Minibinder design against a clostridial bS18 N-acetyltransferase

The target was a [ribosomal protein bS18]-alanine N-acetyltransferase from Clostridia. The site spanned several strands and their neighbouring loops and helices, with aromatic, aliphatic and charged side chains.

Target sequence: MMIRPMQESDLSTILEIEHACFPAPWAPQSFVSELRDNEYARYFCLEHEGNIIGYMGLWFILEEGHITNVAIAPGYQGMGGGEFLMRSVIDLMVKEGMERMTLEVRASNVSAQRLYERLGFATAGVRKGYYSDNREDALIMWLDIGKE

The starting 68-residue minibinder met this site with two helices and an extended C-terminal tail: MEPSEKEYIDYLEELLELIIEAGKEVIKAAKSPDNKKKYKKEKKKFLRYVIKFELTLEKGHPGLRSNI

In silico complex, binder last:
């Protein structure tokens, strides 16, 4: 497994994963907008045996990473790919000067929370009613990059 | 208004409050001559919220979408 920057030429495969992973998938233009027009965006592909099997996106804002997307193709879930993808992106962003990273996660999504905790994220707050579909609360989690 | 529009507006209002609070901390740090590191830190925090607000206006609210 390895990671690399996402390119516009990847989007047909990315959209296949997107549609398989999310009931309300992004339109192609949303990914194009992030890659072409958002100077803060950093998007990555996870490759396994020459195939794109997942992707991750974040907004890198003045030494902070704000995660937007993480997806693993359903046929490749349970192989540790999500943890590898996120750990690899974190390591790469630290080399770019990232000092901390944050995400929001559904309070009900315990498995994702446990993964984020293994990566070093800790719950720092709650944003009530954050998710518009069911008004579920979000946990706000932070990863602080140790300088030592 | 639609629930998604309400959540979007509520999030923008929250960011505005965070911008105001961070601005107050910048001013407080600026008044202390011994605190150049704190001033720089608080100024970055203020700027991050401003950038996040602008991105939210353009792109919508960024909430992590995850399926792993």

All structures and binding changes came from computational modelling, not from measurement. Substitutions always refer to the binder.

The first variant combined K44R, G63K and S66A. Lys44 had formed a salt bridge with target Glu63, while the Gly63 backbone and Ser66 had hydrogen-bonded to target Tyr130 and Tyr116, respectively. Following these substitutions, the complex was predicted to be more stable, and the variant became the current lead. Arg44 kept the bridge, Lys63 lay against Tyr130, and Ala66 made only faint contacts. The added packing may have helped, though no substitution was tested alone.

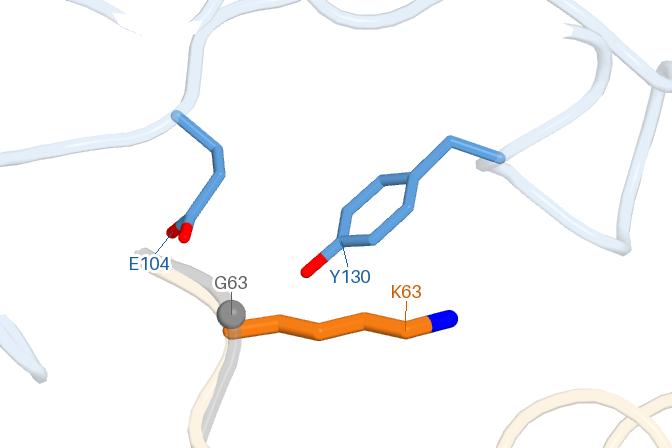
G63K near target Glu104 and Tyr130, with the old side chain in gray, the new one in orange and target residues in blue. Each close-up shows one of several predicted models, with close polar atoms joined by dashes; only those that persist from model to model count as bonds in the text.

L47I and L64I changed a leucine that grazed target Leu62 and another that rested on target Ile67, Asn69 and Leu103. The modelled interaction with the target suffered. Ile47 packed against Leu62, while Ile64 traded Asn69 for Thr68 and Glu104. Branching close to the backbone may have suited the tail poorly.

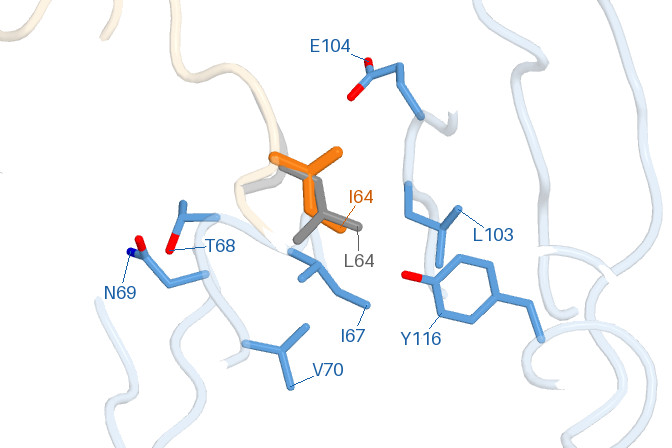
L64I among target Ile67, Thr68, Asn69, Leu103 and Glu104.

Next came K45R and I68F. Lys45 had no lasting target contact, and Ile68 sat among target Val70, Ala71, Ile72, Gly82 and Leu115. The pair tended to leave predicted binding alone and was not kept. Arg45 remained free, and Phe68 exchanged Ala71 for Tyr116, suggesting that this largely hydrophobic pocket had room for a ring.

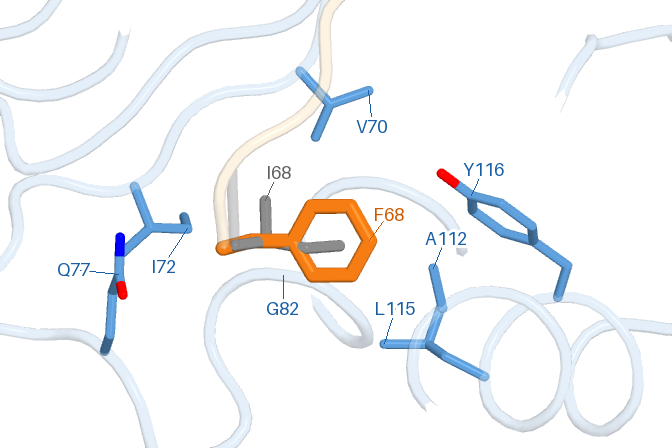
I68F with target Val70, Ile72, Gly82, Leu115 and Tyr116.

I51Q and R65Y were tried together. Ile51 had packed against target Tyr40, Ile61 and Leu62. Arg65 had formed a salt bridge with target Glu18, lain against Phe22, Trp26 and Asn69, and paired its backbone with Thr68 and Val70. Predicted affinity was far lower than for the current lead. No reliable bound structure emerged, although a polar group on a hydrophobic patch and the loss of arginine's charge were both plausible causes.

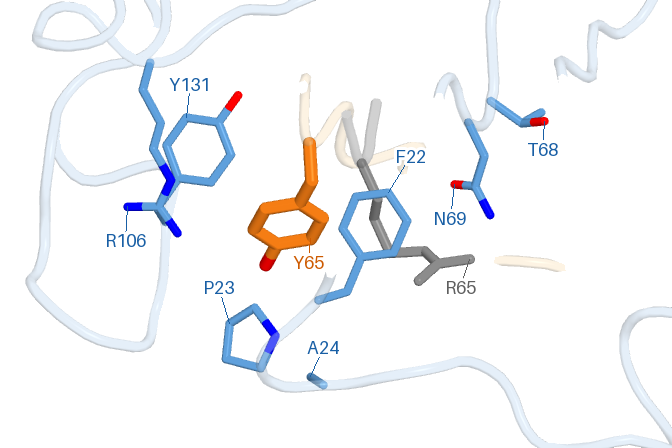
R65Y near target Phe22, Thr68, Asn69 and Tyr131.

R65Y was also combined with R48Y and K59Y. Arg48 had formed salt bridges with target Glu63 and Glu64, and Lys59 had bonded to target Ser33 and Glu34. In binding terms, this variant was predicted to be far inferior to the current lead. Tyr48 touched Ile61 and Glu64, and Tyr59 bonded to the backbone of Asp37 and Asn38. Tyr65 contacted only Phe22 and Tyr131, so the loss of its salt bridge and backbone pairing probably contributed.

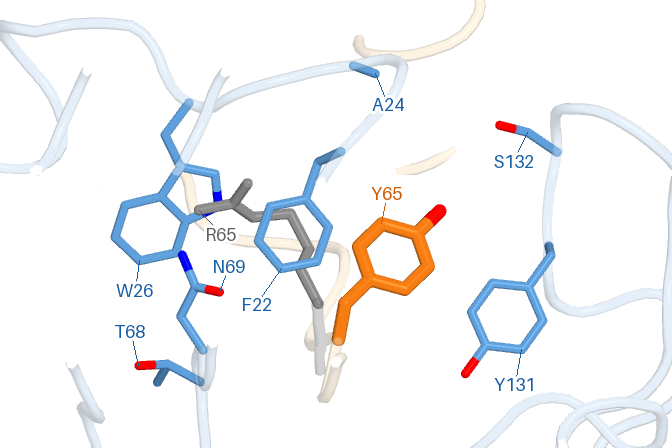
R65Y with target Phe22, Trp26, Thr68, Asn69 and Tyr131.

L64M and R65W replaced the neighbouring tail residues that lay against target Ile67 and Leu103 and bridged to target Glu18. Predicted recognition of the target was poorer than in the current lead. Met64 retained Ile67 and Leu103, but Trp65 touched only Cys21 and Phe22. Backbone bonds to Val70 disappeared at both Trp65 and binder Asn67, suggesting that the tail had slipped from the target strand.

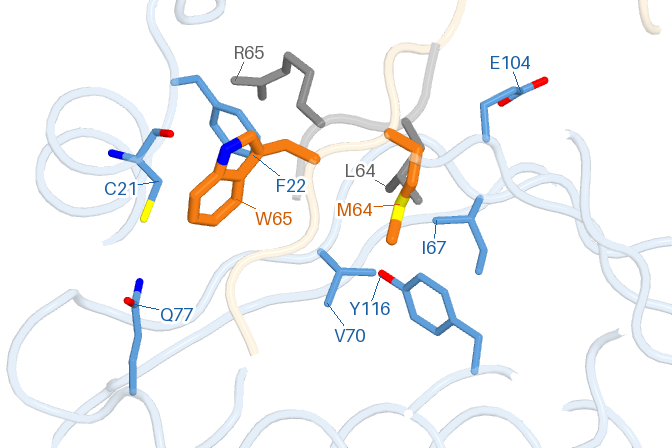
L64M and R65W near target Cys21, Phe22, Ile67, Val70 and Glu104.

I51M and A66N altered the isoleucine on the target's Tyr40, Ile61 and Leu62 patch and an alanine that only brushed target Phe22, Val70 and Tyr116. The computed complex was less stable. Met51 kept the same partners, and Asn66 gained hydrogen bonds to Asn109 and Tyr116, while binder Ile68 lost touch with Gly82. These contacts did not readily explain the decline.

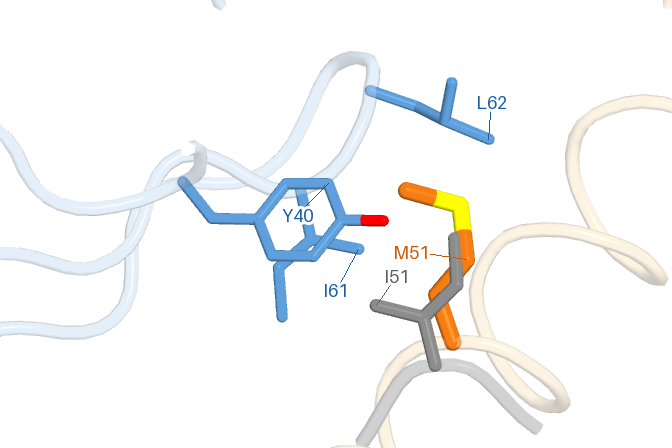
I51M against target Tyr40, Ile61 and Leu62.

R48A and K59F replaced two basic residues. Arg48 had bridged to target Glu63 and Glu64 and bonded to the Leu62 backbone, but also lay near the like-charged target Arg100. Lys59 had engaged target Ser33, Glu34, Asn38 and Trp59. The predicted interaction benefited greatly, and this variant became the current lead. Ala48 rested on Ile61, and Phe59 on Asp37 and Asn38. Binder Glu14, Leu18 and Lys41 gained packing against target Tyr130, Arg127 and Arg100, respectively. A small residue at position 48 may have let the helices settle closer, but its share could not be separated from that of Phe59.

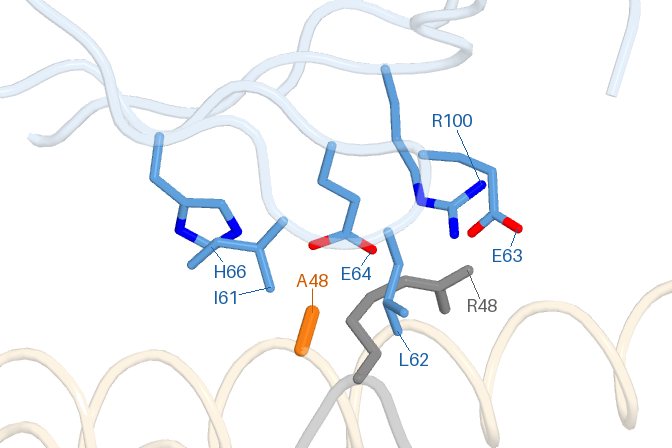
R48A with target Ile61, Leu62, Glu63, Glu64 and Arg100.

Another variant carried Y49W, L55V and K63S. Tyr49 had lain against target His66 and Trp142, Leu55 against Tyr40, Trp59 and Ile61, and Lys63 against Tyr130. The set left predicted binding about the same and was not adopted. Trp49 kept both partners, Val55 lost Ile61, and Ser63 merely grazed Thr68. The Tyr130 contact at position 63 thus seemed dispensable in this combination.

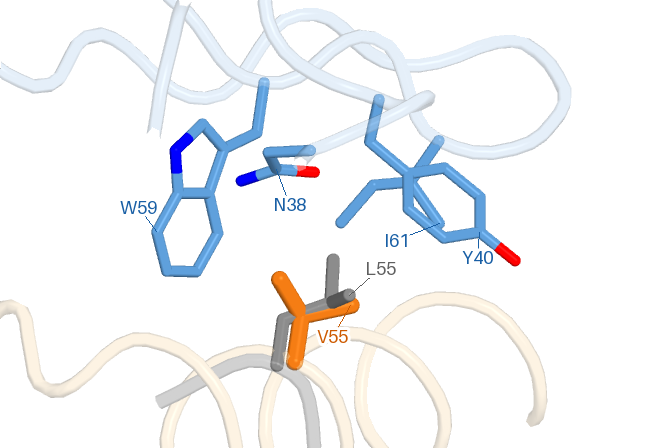
L55V near target Tyr40, Trp59 and Ile61.

L55F was paired with L64I. Leu55 had occupied the target's Tyr40, Trp59 and Ile61 patch, while Leu64 now touched target Ile67, Thr68, Asn69, Leu103 and Glu104. Computed affinity fell far below that of the current lead. The variant could not be placed on the target with confidence. Phenylalanine may have been too bulky where valine had been tolerated, though L64I had also appeared in an earlier setback.

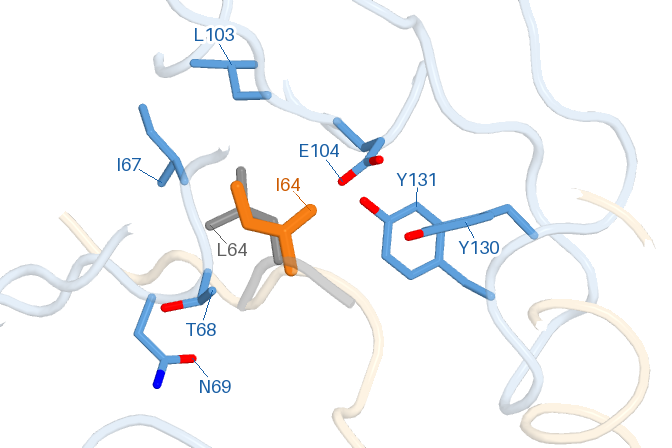
L64I with target Ile67, Thr68, Asn69, Leu103 and Glu104.

E17S and A48N changed a glutamate at the fringe of target Arg127 and the alanine on target Ile61. They made the binder far inferior to the current lead in predicted binding. Ser17 had no lasting contact, and Asn48 hydrogen-bonded to Glu64 and the Ile61 backbone. However, binder Leu18 left Arg127, and Lys41 left Arg100 and Asp144. This fitted the idea that anything larger than alanine at position 48 held the helices away.

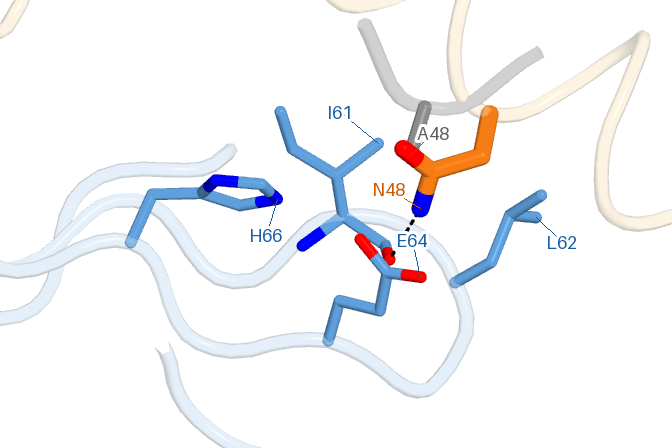
A48N near target Ile61, Leu62, Glu64 and His66.

In the E14Q and F59E variant, the outgoing glutamate had bridged to target Arg127 and touched Tyr130, and the phenylalanine had covered target Asp37 and Asn38. Modelled recognition was poorer than in the current lead. Gln14 kept Tyr130 but lost the bridge. Glu59 bonded to Ser33 and touched Trp59, but brought its negative charge near Glu34. Either electrostatic change could have been costly.

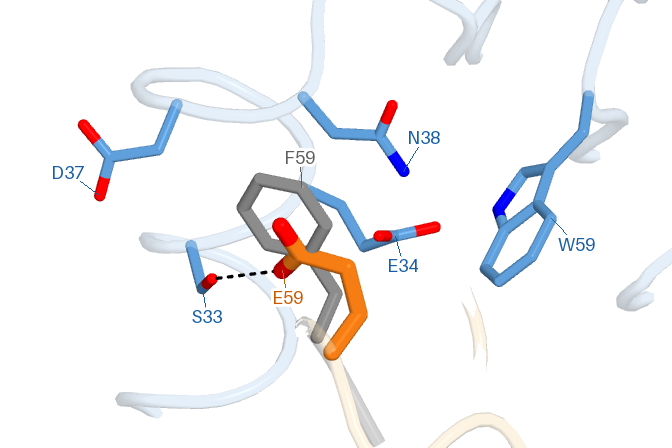
F59E among target Ser33, Glu34, Asp37, Asn38 and Trp59.

I51W and L64A enlarged the residue on target Tyr40, Ile61 and Leu62 and shortened the one beside target Ile67 and Leu103. The complex was predicted to be less stable. Trp51 and binder Leu47 both lost Leu62, and Ala64 kept only its backbone bond to Glu104. Reduced hydrophobic packing at both sites was a likely reason.

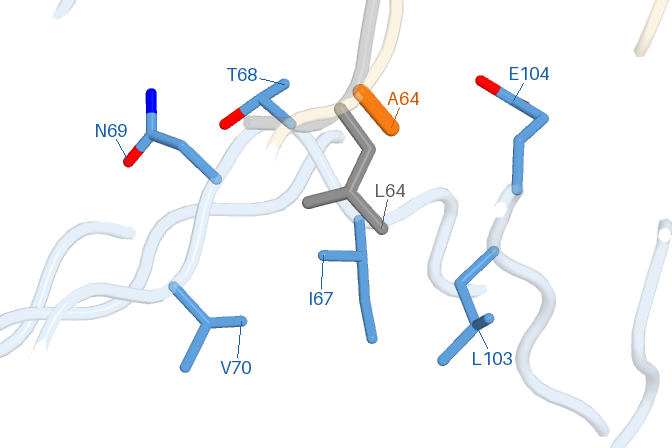
L64A with target Ile67, Thr68, Asn69, Leu103 and Glu104.

E42A and K52L replaced a glutamate with no lasting target contact and a lysine that lay along target Trp59 and Ile61 and hydrogen-bonded to His66. The computed interaction suffered. Ala42 remained free, while Leu52 kept Trp59 and Ile61 but lost His66. Binder Leu18 and Lys41 also lost contacts. Leucine probably could not supply lysine's combination of reach and a polar tip.

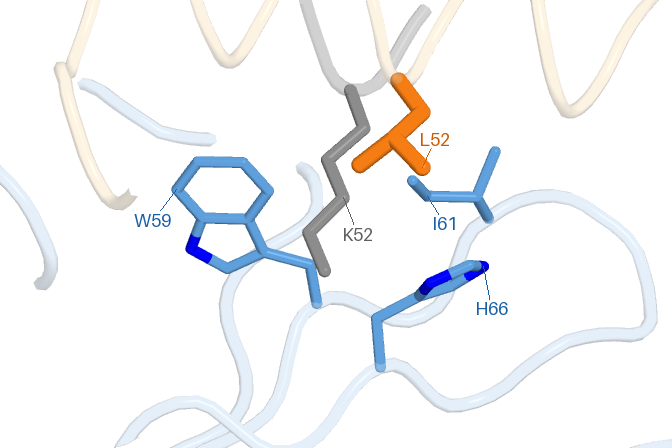
K52L against target Trp59, Ile61 and His66.

D10A, L55F and I68V formed the next set. Asp10 had only skimmed target Ser132 and Arg135, Leu55 had packed on Tyr40, Trp59 and Ile61, and Ile68 had filled the pocket by Val70 and Leu115. Predicted affinity was far lower than for the current lead. As with the earlier L55F variant, no dependable bound structure emerged. That pointed to crowding at position 55, although Val68 may also have underfilled its pocket.

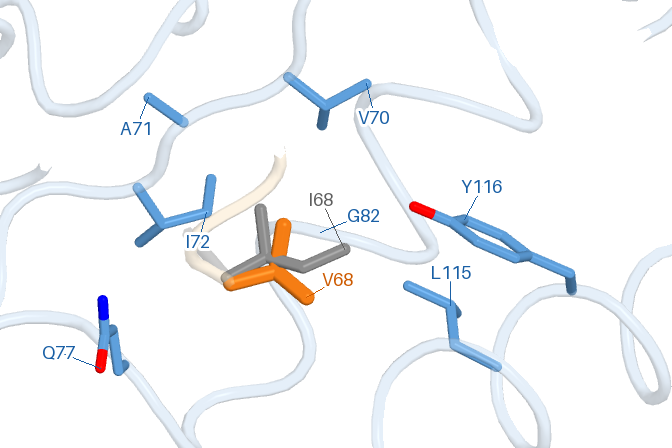
I68V with target Val70, Ala71, Ile72, Gly82 and Leu115.

K45R, K52L and K63L replaced three lysines, which by then touched target Arg100 and Trp142, target Trp59, Ile61 and His66, and target Tyr130, respectively. The variant was expected to bind less well than the current lead. Arg45 lost its packing and sat near the positive Arg100, while Leu63 touched Tyr130 and Tyr131 but lost a backbone bond. Leu52 again lacked His66, reinforcing the inference that lysine suited that position.

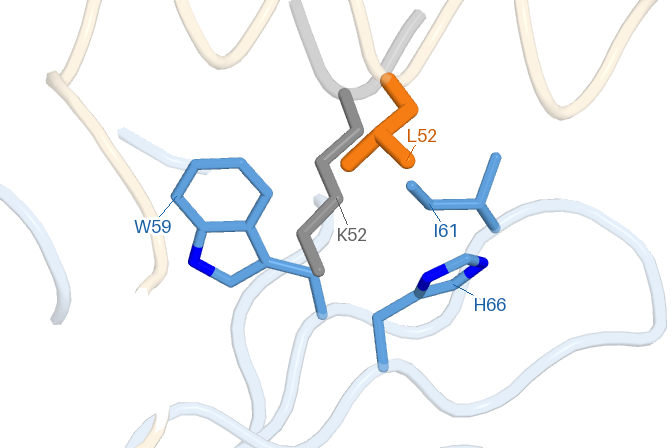
K52L near target Trp59, Ile61 and His66.

E21W, L47F and R65K changed a glutamate bridged to target Arg127, the leucine on target Leu62 and the arginine bridged to target Glu18. Predicted recognition was poorer than in the current lead. Trp21 traded its bridge for packing on Ala124 and Ile140, and Phe47 hardly reached Leu62. Lys65 kept the salt bridge, aromatic contacts and backbone pairing, though it exchanged a bond to Asn69 for one to Ala24. The other two substitutions therefore seemed likelier causes.

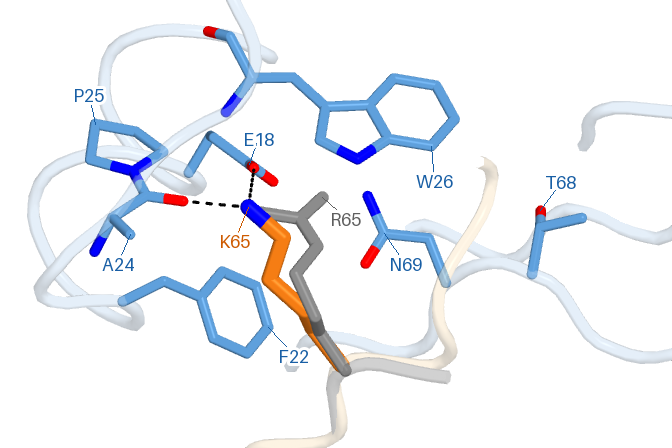
R65K with target Glu18, Phe22, Ala24, Trp26, Thr68 and Asn69.

The best design overall carried K44R, R48A, K59F, G63K and S66A. It had a confidently modelled interface and was predicted to bind far better than the starting design.

Final sequence: MEPSEKEYIDYLEELLELIIEAGKEVIKAAKSPDNKKKYKKEKRKFLAYVIKFELTLEFGHPKLRANI

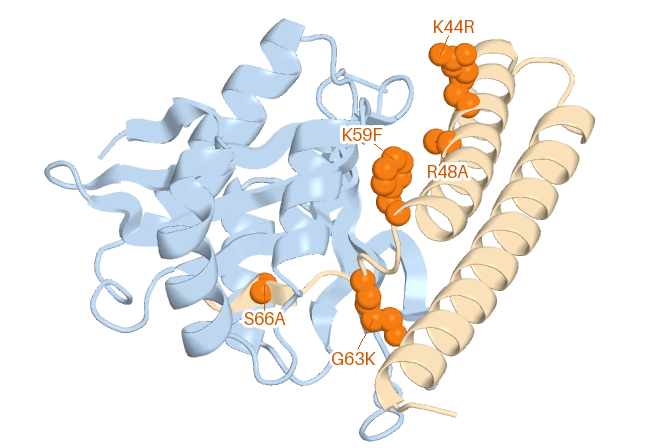
The whole final complex, with the target in pale blue, the binder in pale orange and side chains differing from the start as orange spheres.

Taken together, the predictions favored medium-sized aliphatic residues at binder positions 47, 51 and 55, covering target Tyr40, Trp59, Ile61 and Leu62. They also favored alanine at 48 together with phenylalanine at 59, and lysine at 52 reaching target His66. On the first helix, glutamates at 14 and 21 complemented target Arg127. In the tail, the preferred pattern was leucine at 64, arginine at 65 facing target Glu18, a small residue at 66, and isoleucine or phenylalanine at 68. The backbones of Arg65 and Asn67 paired with the target strand from Thr68 to Ile72.

The predictions disfavored variants with aromatic residues at 55 or 65, larger residues at 48, replacements for Ile51 or Leu64, or an acid at 59 beside target Glu34. Because substitutions were always tested in groups, these preferences remained inferences. Added hydrogen bonds did not ensure better predicted binding, and close packing with an intact tail pairing appeared to matter more.